The binder covers a surface of polyphosphate kinase from Rhodobacterales that is built around a helix with exposed hydrophobic side chains. Beside it lie aromatic residues from neighboring strands and loops, and acidic residues line the edges.

Target sequence: MMRLAPLALLLLPSTGLAHPHIFVDASAGLRFDDAGRLEALRIVWLYDGMTTLNLYVQLGLDEDGDGALNEIDLARVAHGETDWPPEYEGDTYLLQGNAKVPLGRPENGTARMIGDRVEVTFDLPLAEPLAVTDGAVLKLYDPTYFYAYSVETVLEPSSLPADCDLSVVPFEPDAADAEAQRQLAALSAEEVPDDPQIGERFADEVRLTCG

Starting design, a 94-residue minibinder: DDDDDDEREEKRRKARRLLELYRQRYGSVEPLEEYAKLFNRDLSEDDLTEFFRALDDGDVDIDDDDDDDALRYVIELLEELKRLNGRRGPPWYR

Predicted starting complex, target first:
Amino acid sequence: MMRLAPLALLLLPSTGLAHPHIFVDASAGLRFDDAGRLEALRIVWLYDGMTTLNLYVQLGLDEDGDGALNEIDLARVAHGETDWPPEYEGDTYLLQGNAKVPLGRPENGTARMIGDRVEVTFDLPLAEPLAVTDGAVLKLYDPTYFYAYSVETVLEPSSLPADCDLSVVPFEPDAADAEAQRQLAALSAEEVPDDPQIGERFADEVRLTCG
Amino acid sequence: DDDDDDEREEKRRKARRLLELYRQRYGSVEPLEEYAKLFNRDLSEDDLTEFFRALDDGDVDIDDDDDDDALRYVIELLEELKRLNGRRGPPWYR
Repeated sequence: MMRLAPLALLLLPSTGLAHPHIFVDASAGLRFDDAGRLEALRIVWLYDGMTTLNLYVQLGLDEDGDGALNEIDLARVAHGETDWPPEYEGDTYLLQGNAKVPLGRPENGTARMIGDRVEVTFDLPLAEPLAVTDGAVLKLYDPTYFYAYSVETVLEPSSLPADCDLSVVPFEPDAADAEAQRQLAALSAEEVPDDPQIGERFADEVRLTCG
Repeated sequence: DDDDDDEREEKRRKARRLLELYRQRYGSVEPLEEYAKLFNRDLSEDDLTEFFRALDDGDVDIDDDDDDDALRYVIELLEELKRLNGRRGPPWYR
């Protein structure tokens, strides 16, 4: 007997997509100091609906079962999402030229609900303010491609210094990229990609140029 | 006396809670089918509907040896997400 799920949704390639498993719609903002140097990032993570429900369970949220998160619940989300272990970098990478720009730890975490999805916002200070001279690129990616990030918007673009331009360049797969993604999609949830940095390959880029 | 039993009971409690929240929010099994695919298995809407019915009636057999049980797949999903995030993810998975 052939199943007729809602036709349009279930005609997708049905070969068990295993990677990525968690989908994040992200936004990024840039904060500059009075000297025009980049001093901090603002990151927004909007989780998919099923990941949101898993958060409810893992953090013990919405104990009264009415579907709404109160202020205590939202504070627990903000804390849980920003209390990173020492080695965790928040899937957030800033480069100038070929050099990685060091970032600090998350600050000012907040959370709210957008429909049935949880949104987390936090700041990431740079270890030292950066004078942008060779162009800078911000990428959000999970090295092992368990999380997939799509950069939806940039925050507060009017706050850019007058000599800076900012653009989002979406990842556009060529044939080799599409083949690599198909191979990753065949992995189960417990399998790890052979290339532990494969996620960078598929990242959207937020490109900043000044001068 | 209690290490393995406590951990197994905690997993079942979390899986039951997830399914209850899911049913309350969506009212159908279609979105949960995407989660089942993380185990490279096809779960039919009928299987998940039967699981929800059994959960409501209180006669769900939550045995870790039952590979076709939708609750088993949800428990495995929760455990795998916890394991992977314990390595690199936000702390709430640990």

All structures and binding effects here are predicted by a model, and none is an experimental result. The binder lays helix 1 along the target's Met50, Leu53, Tyr56 and Val57, while helix 4 reaches the target's Phe146 and Tyr147. Each step changes the incumbent, the best design so far, which at first is the starting design. Changed residues always belong to the binder, and the residues they touch to the target.

We begin with R25M+P31V. Arg25 hydrogen-bonds to the target's Tyr56 and the backbone of Gly67 and Asp116, while Pro31 grazes Met50. The pair is predicted to diminish binding. The variant cannot be placed reliably, so its contacts are unknown, but methionine lacks the donors that arginine's bonds require.

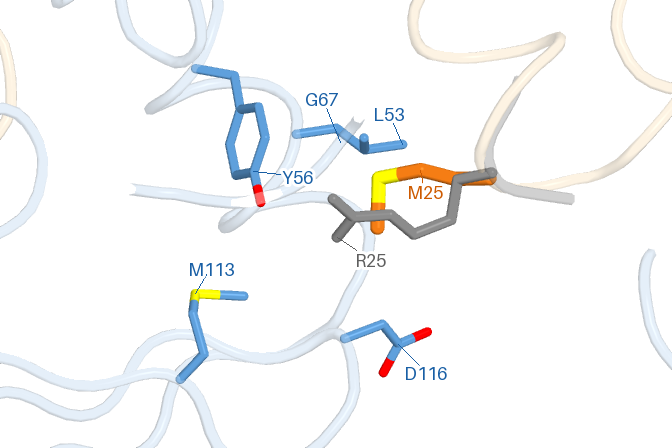
R25M near the target's Tyr56, Gly67 and Asp116, with the old side chain gray, the new one orange and target residues blue. Throughout, dashed lines are the polar contacts of just the one model drawn; the text counts only contacts that most of the models share.

In L18K+N85W, Leu18 starts against the target's Leu53 and Val57, and Asn85 hydrogen-bonds to Tyr147. The variant scores below the incumbent and has no dependable pose. A charge on a hydrophobic patch could be responsible, as could tryptophan's bulk.

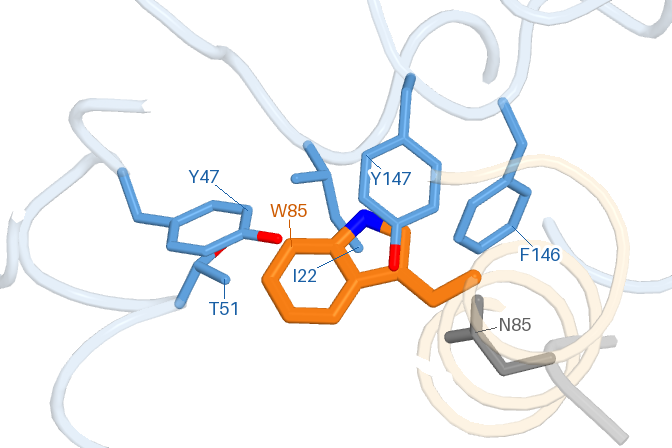
N85W, overlaid on the incumbent's pose, with the target's Ile22, Phe146 and Tyr147.

L18M+E30M+Y35E alters the same leucine, along with Glu30, which has no stable contact, and Tyr35, which rests on the target's Met50. This is computed to be unfavorable, and the binding mode is uncertain. Glutamate is probably a poor replacement for a ring covering methionine.

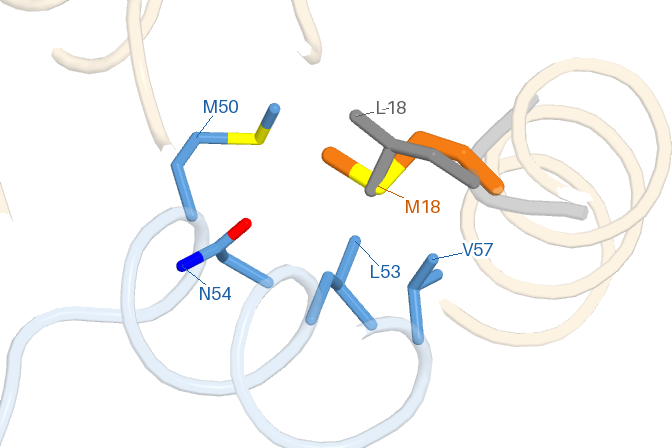
L18M beside the target's Met50, Leu53 and Val57.

Next is K14I+R87Q. Lys14 lies on the target's Val57 and hydrogen-bonds to Gln58, whereas Arg87 has no regular partner. Predicted binding diminishes, with no trustworthy placement. Isoleucine's inability to bond to the glutamine may contribute.

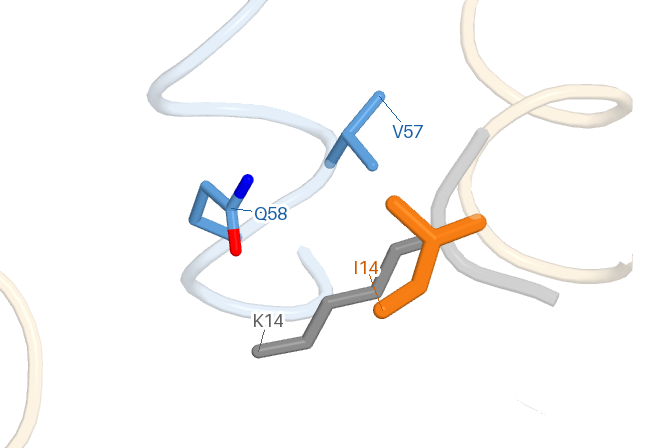
K14I with the target's Val57 and Gln58.

Y22F+R25S changes Tyr22, which sits on the target's Met50 and Leu53, and the hydrogen-bonding Arg25. It scores below the incumbent, and its position is unresolved. Phenylalanine keeps the ring, so suspicion falls on serine, which is too short to span arginine's partners.

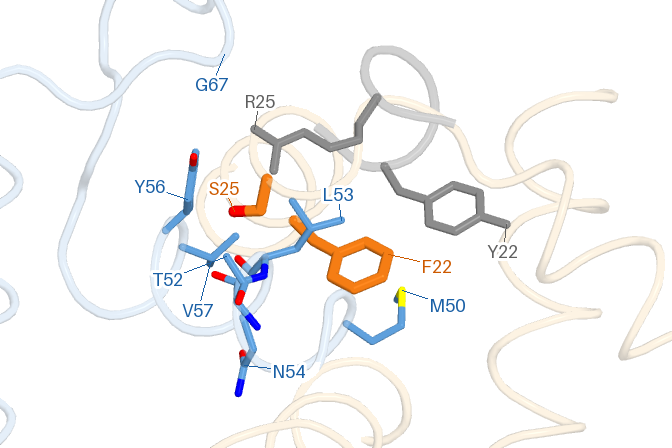
R25S and Y22F, overlaid on the incumbent's pose, near the target's Met50, Leu53, Tyr56 and Gly67.

With K14S+L21M+R94N, we revisit Lys14 and also change Leu21, which leans on the target's Tyr56, and Arg94, which brushes Asp83 and Pro85. The set is computed to be unfavorable. No firm pose emerges, though loss of lysine's reach toward Gln58 is again a possible cause.

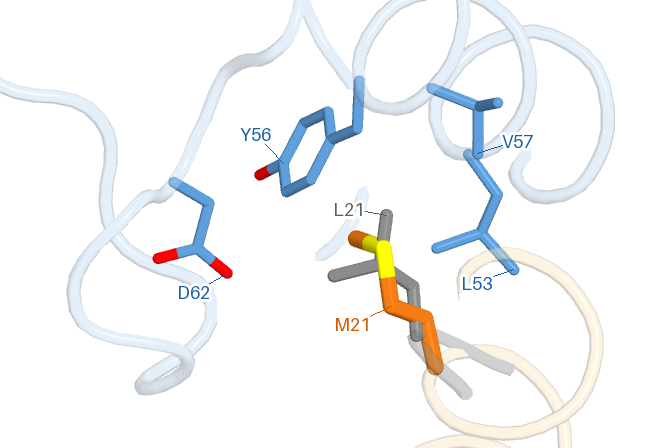
L21M among the target's Leu53, Tyr56 and Val57.

Consider R17L+L32F. Arg17 covers the target's Val57 and hydrogen-bonds to the backbone of Asp62, and Leu32 just reaches Met50. These changes are predicted to diminish binding and leave the complex ill-defined. Leucine might still cover valine, but its side chain cannot donate that bond.

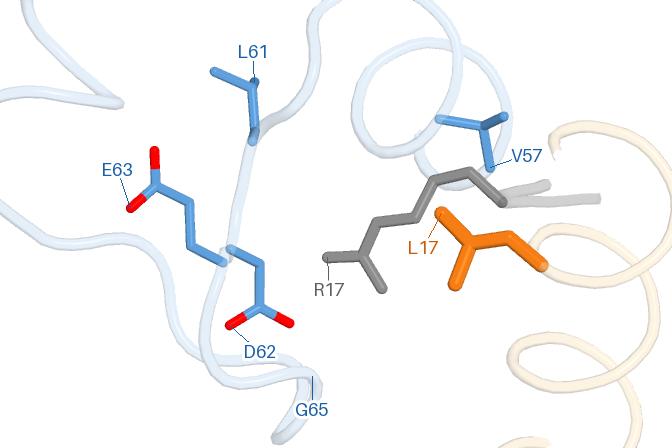
R17L near the target's Val57, Leu61 and Asp62.

R17V+L84F replaces that arginine together with Leu84, a neighbor of the target's Phe146. The result scores below the incumbent, without a convincing pose. Valine also forfeits the bond to Asp62, and the larger ring at 84 may fit badly.

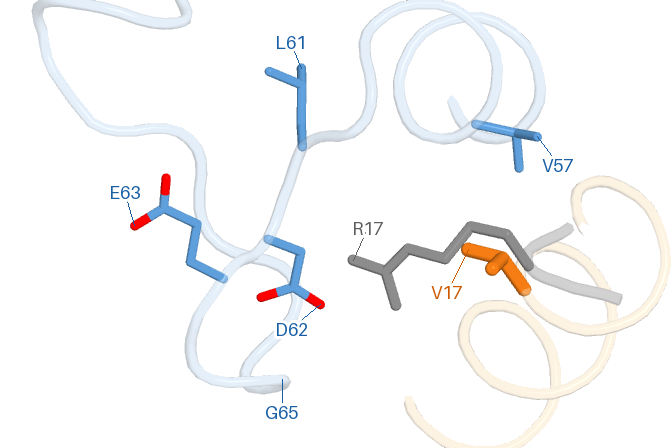
R17V with the target's Val57, Leu61 and Asp62.

The next step is P31L+L38K+L78K. Pro31 skims the target's Met50, Leu38 rests on His21, and Leu78 lightly meets Asn54 and Gln58. The computed effect is unfavorable and the placement doubtful. Turning two leucines into lysines could disturb either the interface or the binder's own packing.

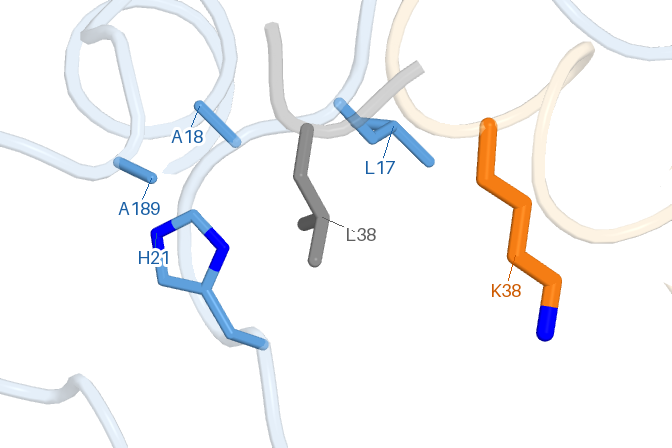
L38K, overlaid on the incumbent's pose, by the target's Leu17, Ala18 and His21.

In K37F+L84F+R87Y, only Leu84 has a steady partner beforehand, the target's Phe146. The trio is predicted to diminish binding, and no pose is well supported. Phe84 has now appeared in two lower-scoring variants, which suggests a poor fit without isolating it.

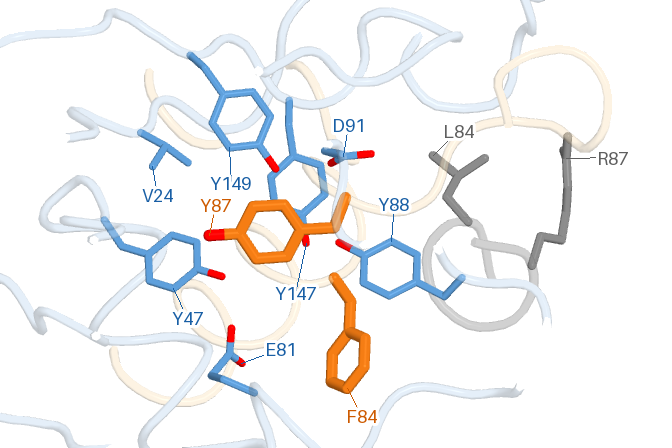
R87Y and L84F, overlaid on the incumbent's pose, near the target's Tyr47, Tyr88 and Tyr147.

L18D+Q24D+L78M replaces Leu18 on the target's Leu53 and Val57, Gln24 at the fringe of Gly65 and Asp66, and the lightly engaged Leu78. It scores below the incumbent and cannot be positioned with confidence. Aspartate plausibly suits neither a hydrophobic patch nor an acidic loop.

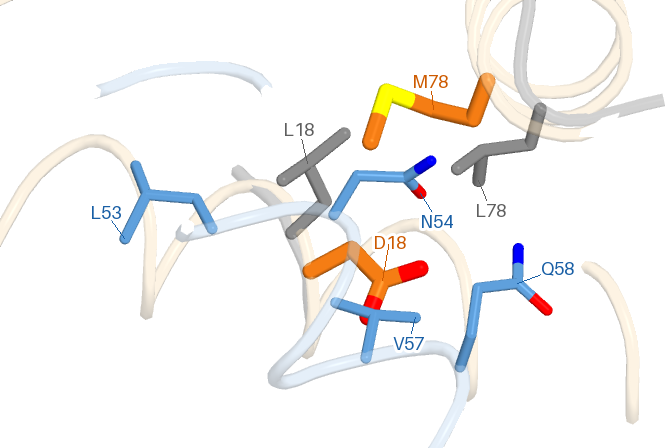
L18D and L78M, overlaid on the incumbent's pose, with the target's Leu53, Asn54, Val57 and Gln58.

Take L18Y+Y35A+R87F, which changes Leu18 again, Tyr35 on the target's Met50, and the unpartnered Arg87. It is computed to be unfavorable, with an unsettled pose. Alanine would leave Met50 less covered, and position 18 may need leucine's particular shape.

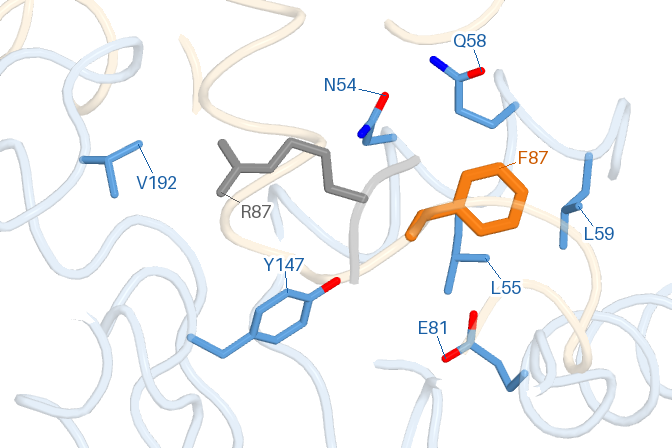
R87F, overlaid on the incumbent's pose, with the target's Leu55, Glu81 and Tyr147.

Q24L+E33D+R94M involves peripheral residues: Gln24 grazes the target's Gly65 and Asp66, Arg94 grazes Asp83 and Pro85, and Glu33 has no lasting contact. The variant scores below the incumbent and lacks a reliable pose. Such faint contacts do not explain the result.

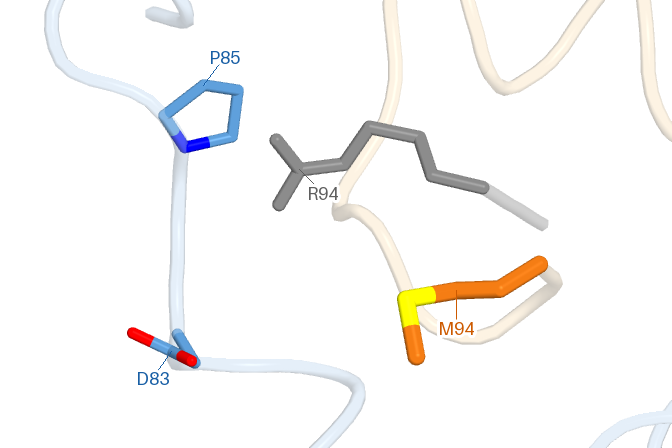
R94M, overlaid on the incumbent's pose, beside the target's Asp83 and Pro85.

Now take L84I+P90L. Leu84 lies against the target's Phe146, and Pro90, in the binder's terminal loop, against Glu81 and Tyr88. The pair is predicted to boost binding greatly and becomes the incumbent. Ile84 keeps Phe146 and adds His21, Ile22 and Ala189, while Leu90 keeps both partners and adds Trp84. Elsewhere, the binder's Arg87 meets Phe146, its Arg88 bonds to Tyr147, and its Trp92 reaches Arg76. Branched aliphatic side chains seem to fit these aromatic surroundings well, although the credit cannot be divided.

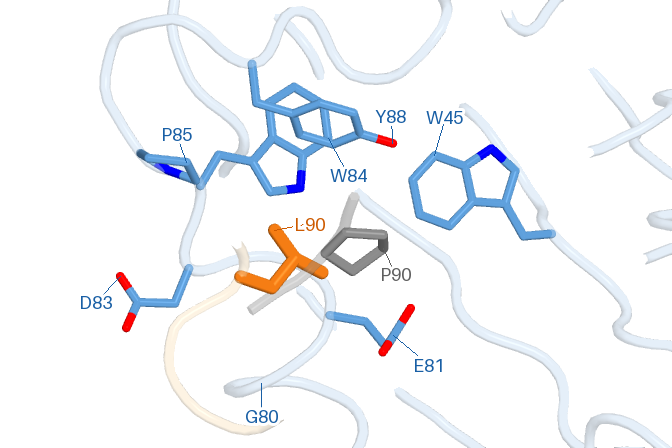
P90L with the target's Glu81, Trp84 and Tyr88.

On this incumbent we try Y22F+D59E+N85M. Tyr22 covers the target's Met50 and Leu53, Asp59 has no consistent contact, and Asn85 hydrogen-bonds to Tyr147. The set is computed to be favorable, and all three changes are carried forward. Phe22 retains its partners and Glu59 remains unengaged. Met85 trades the hydrogen bond for packing against Ile22, Thr51 and Leu55, so a flexible nonpolar chain may fit where tryptophan perhaps could not. The binder's Leu21 also gains Leu53, and its Leu32 settles on Met50. The presence of Y22F here supports suspecting R25S earlier.

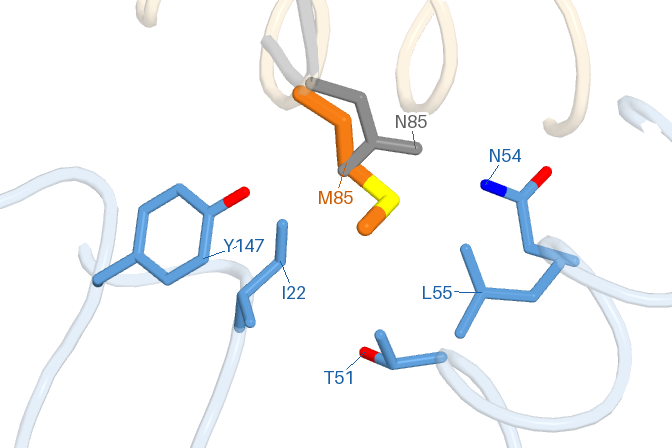
N85M among the target's Ile22, Thr51, Leu55 and Tyr147.

Then comes L38F+E80K+P91M. In the incumbent, Leu38 only skirts the target's Gly16, Leu17 and Ala18, Glu80 touches Ala189, and Pro91 rests on Asp83. The variant scores above the incumbent and replaces it. Phe38 packs against Leu17 and Lys80 against Glu190, while Met91 makes only faint contact with Asp83. The binder's Ile84 exchanges Ile22 for Glu190, and its Arg87 gains a hydrogen bond to Thr144. The ring's longer reach may help, as may reversing the charge near Glu190, though no salt bridge from Lys80 is seen.

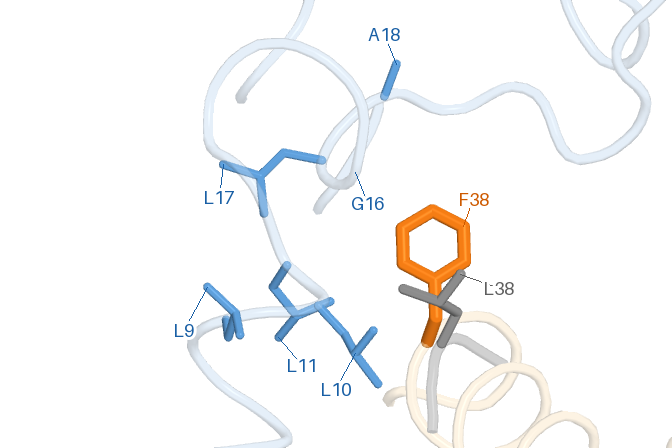
L38F beside the target's Gly16, Leu17 and Ala18.

This is the best design overall, carrying Y22F+L38F+D59E+E80K+L84I+N85M+P90L+P91M. It scores far above the start, and its interface is predicted with confidence.

Final design: DDDDDDEREEKRRKARRLLELFRQRYGSVEPLEEYAKFFNRDLSEDDLTEFFRALDDGEVDIDDDDDDDALRYVIELLEKLKRIMGRRGLMWYR

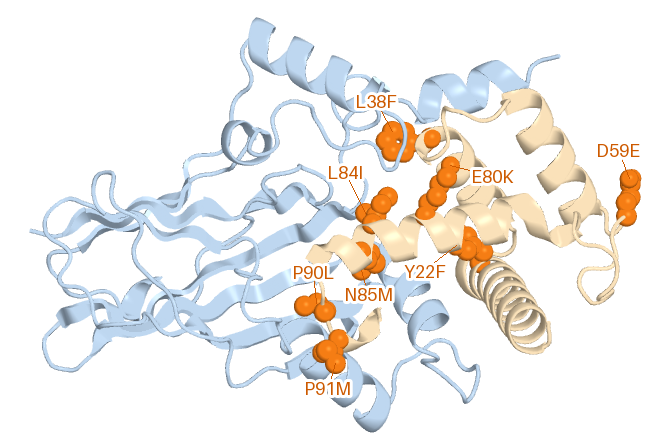
The final complex, with the target pale blue, the binder pale orange and side chains that differ from the start as orange spheres.

What does this target want? Since changes always came in groups, preferences at single positions are inferences. The predictions favor hydrophobic cover for the target's Met50, Leu53, Tyr56 and Val57, supplied by the binder's Leu18, Leu21, Phe22 and Tyr35. Around that patch they favor long hydrogen-bond donors: binder Lys14 for target Gln58, Arg17 for Asp62, and Arg25 for Tyr56, Gly67 and Asp116.

Further along, they favor aliphatic side chains, with binder Ile84 at target His21 and Phe146, Met85 at Ile22 and Thr51, and Leu90 at Trp84 and Tyr88. The binder's Phe38 covers the target's Leu17, and its Trp92, never varied, lies against Leu55 and Leu59 and bonds to Glu81. Positive residues appear to suit the acidic rim, with binder Lys80 and Arg83 at target Glu190 and Arg88 at Glu81.

The predictions argue against replacing the binder's Leu18, stripping the donors from positions 14, 17 and 25, removing the ring at 35, or placing bulky aromatics at 84 and 85.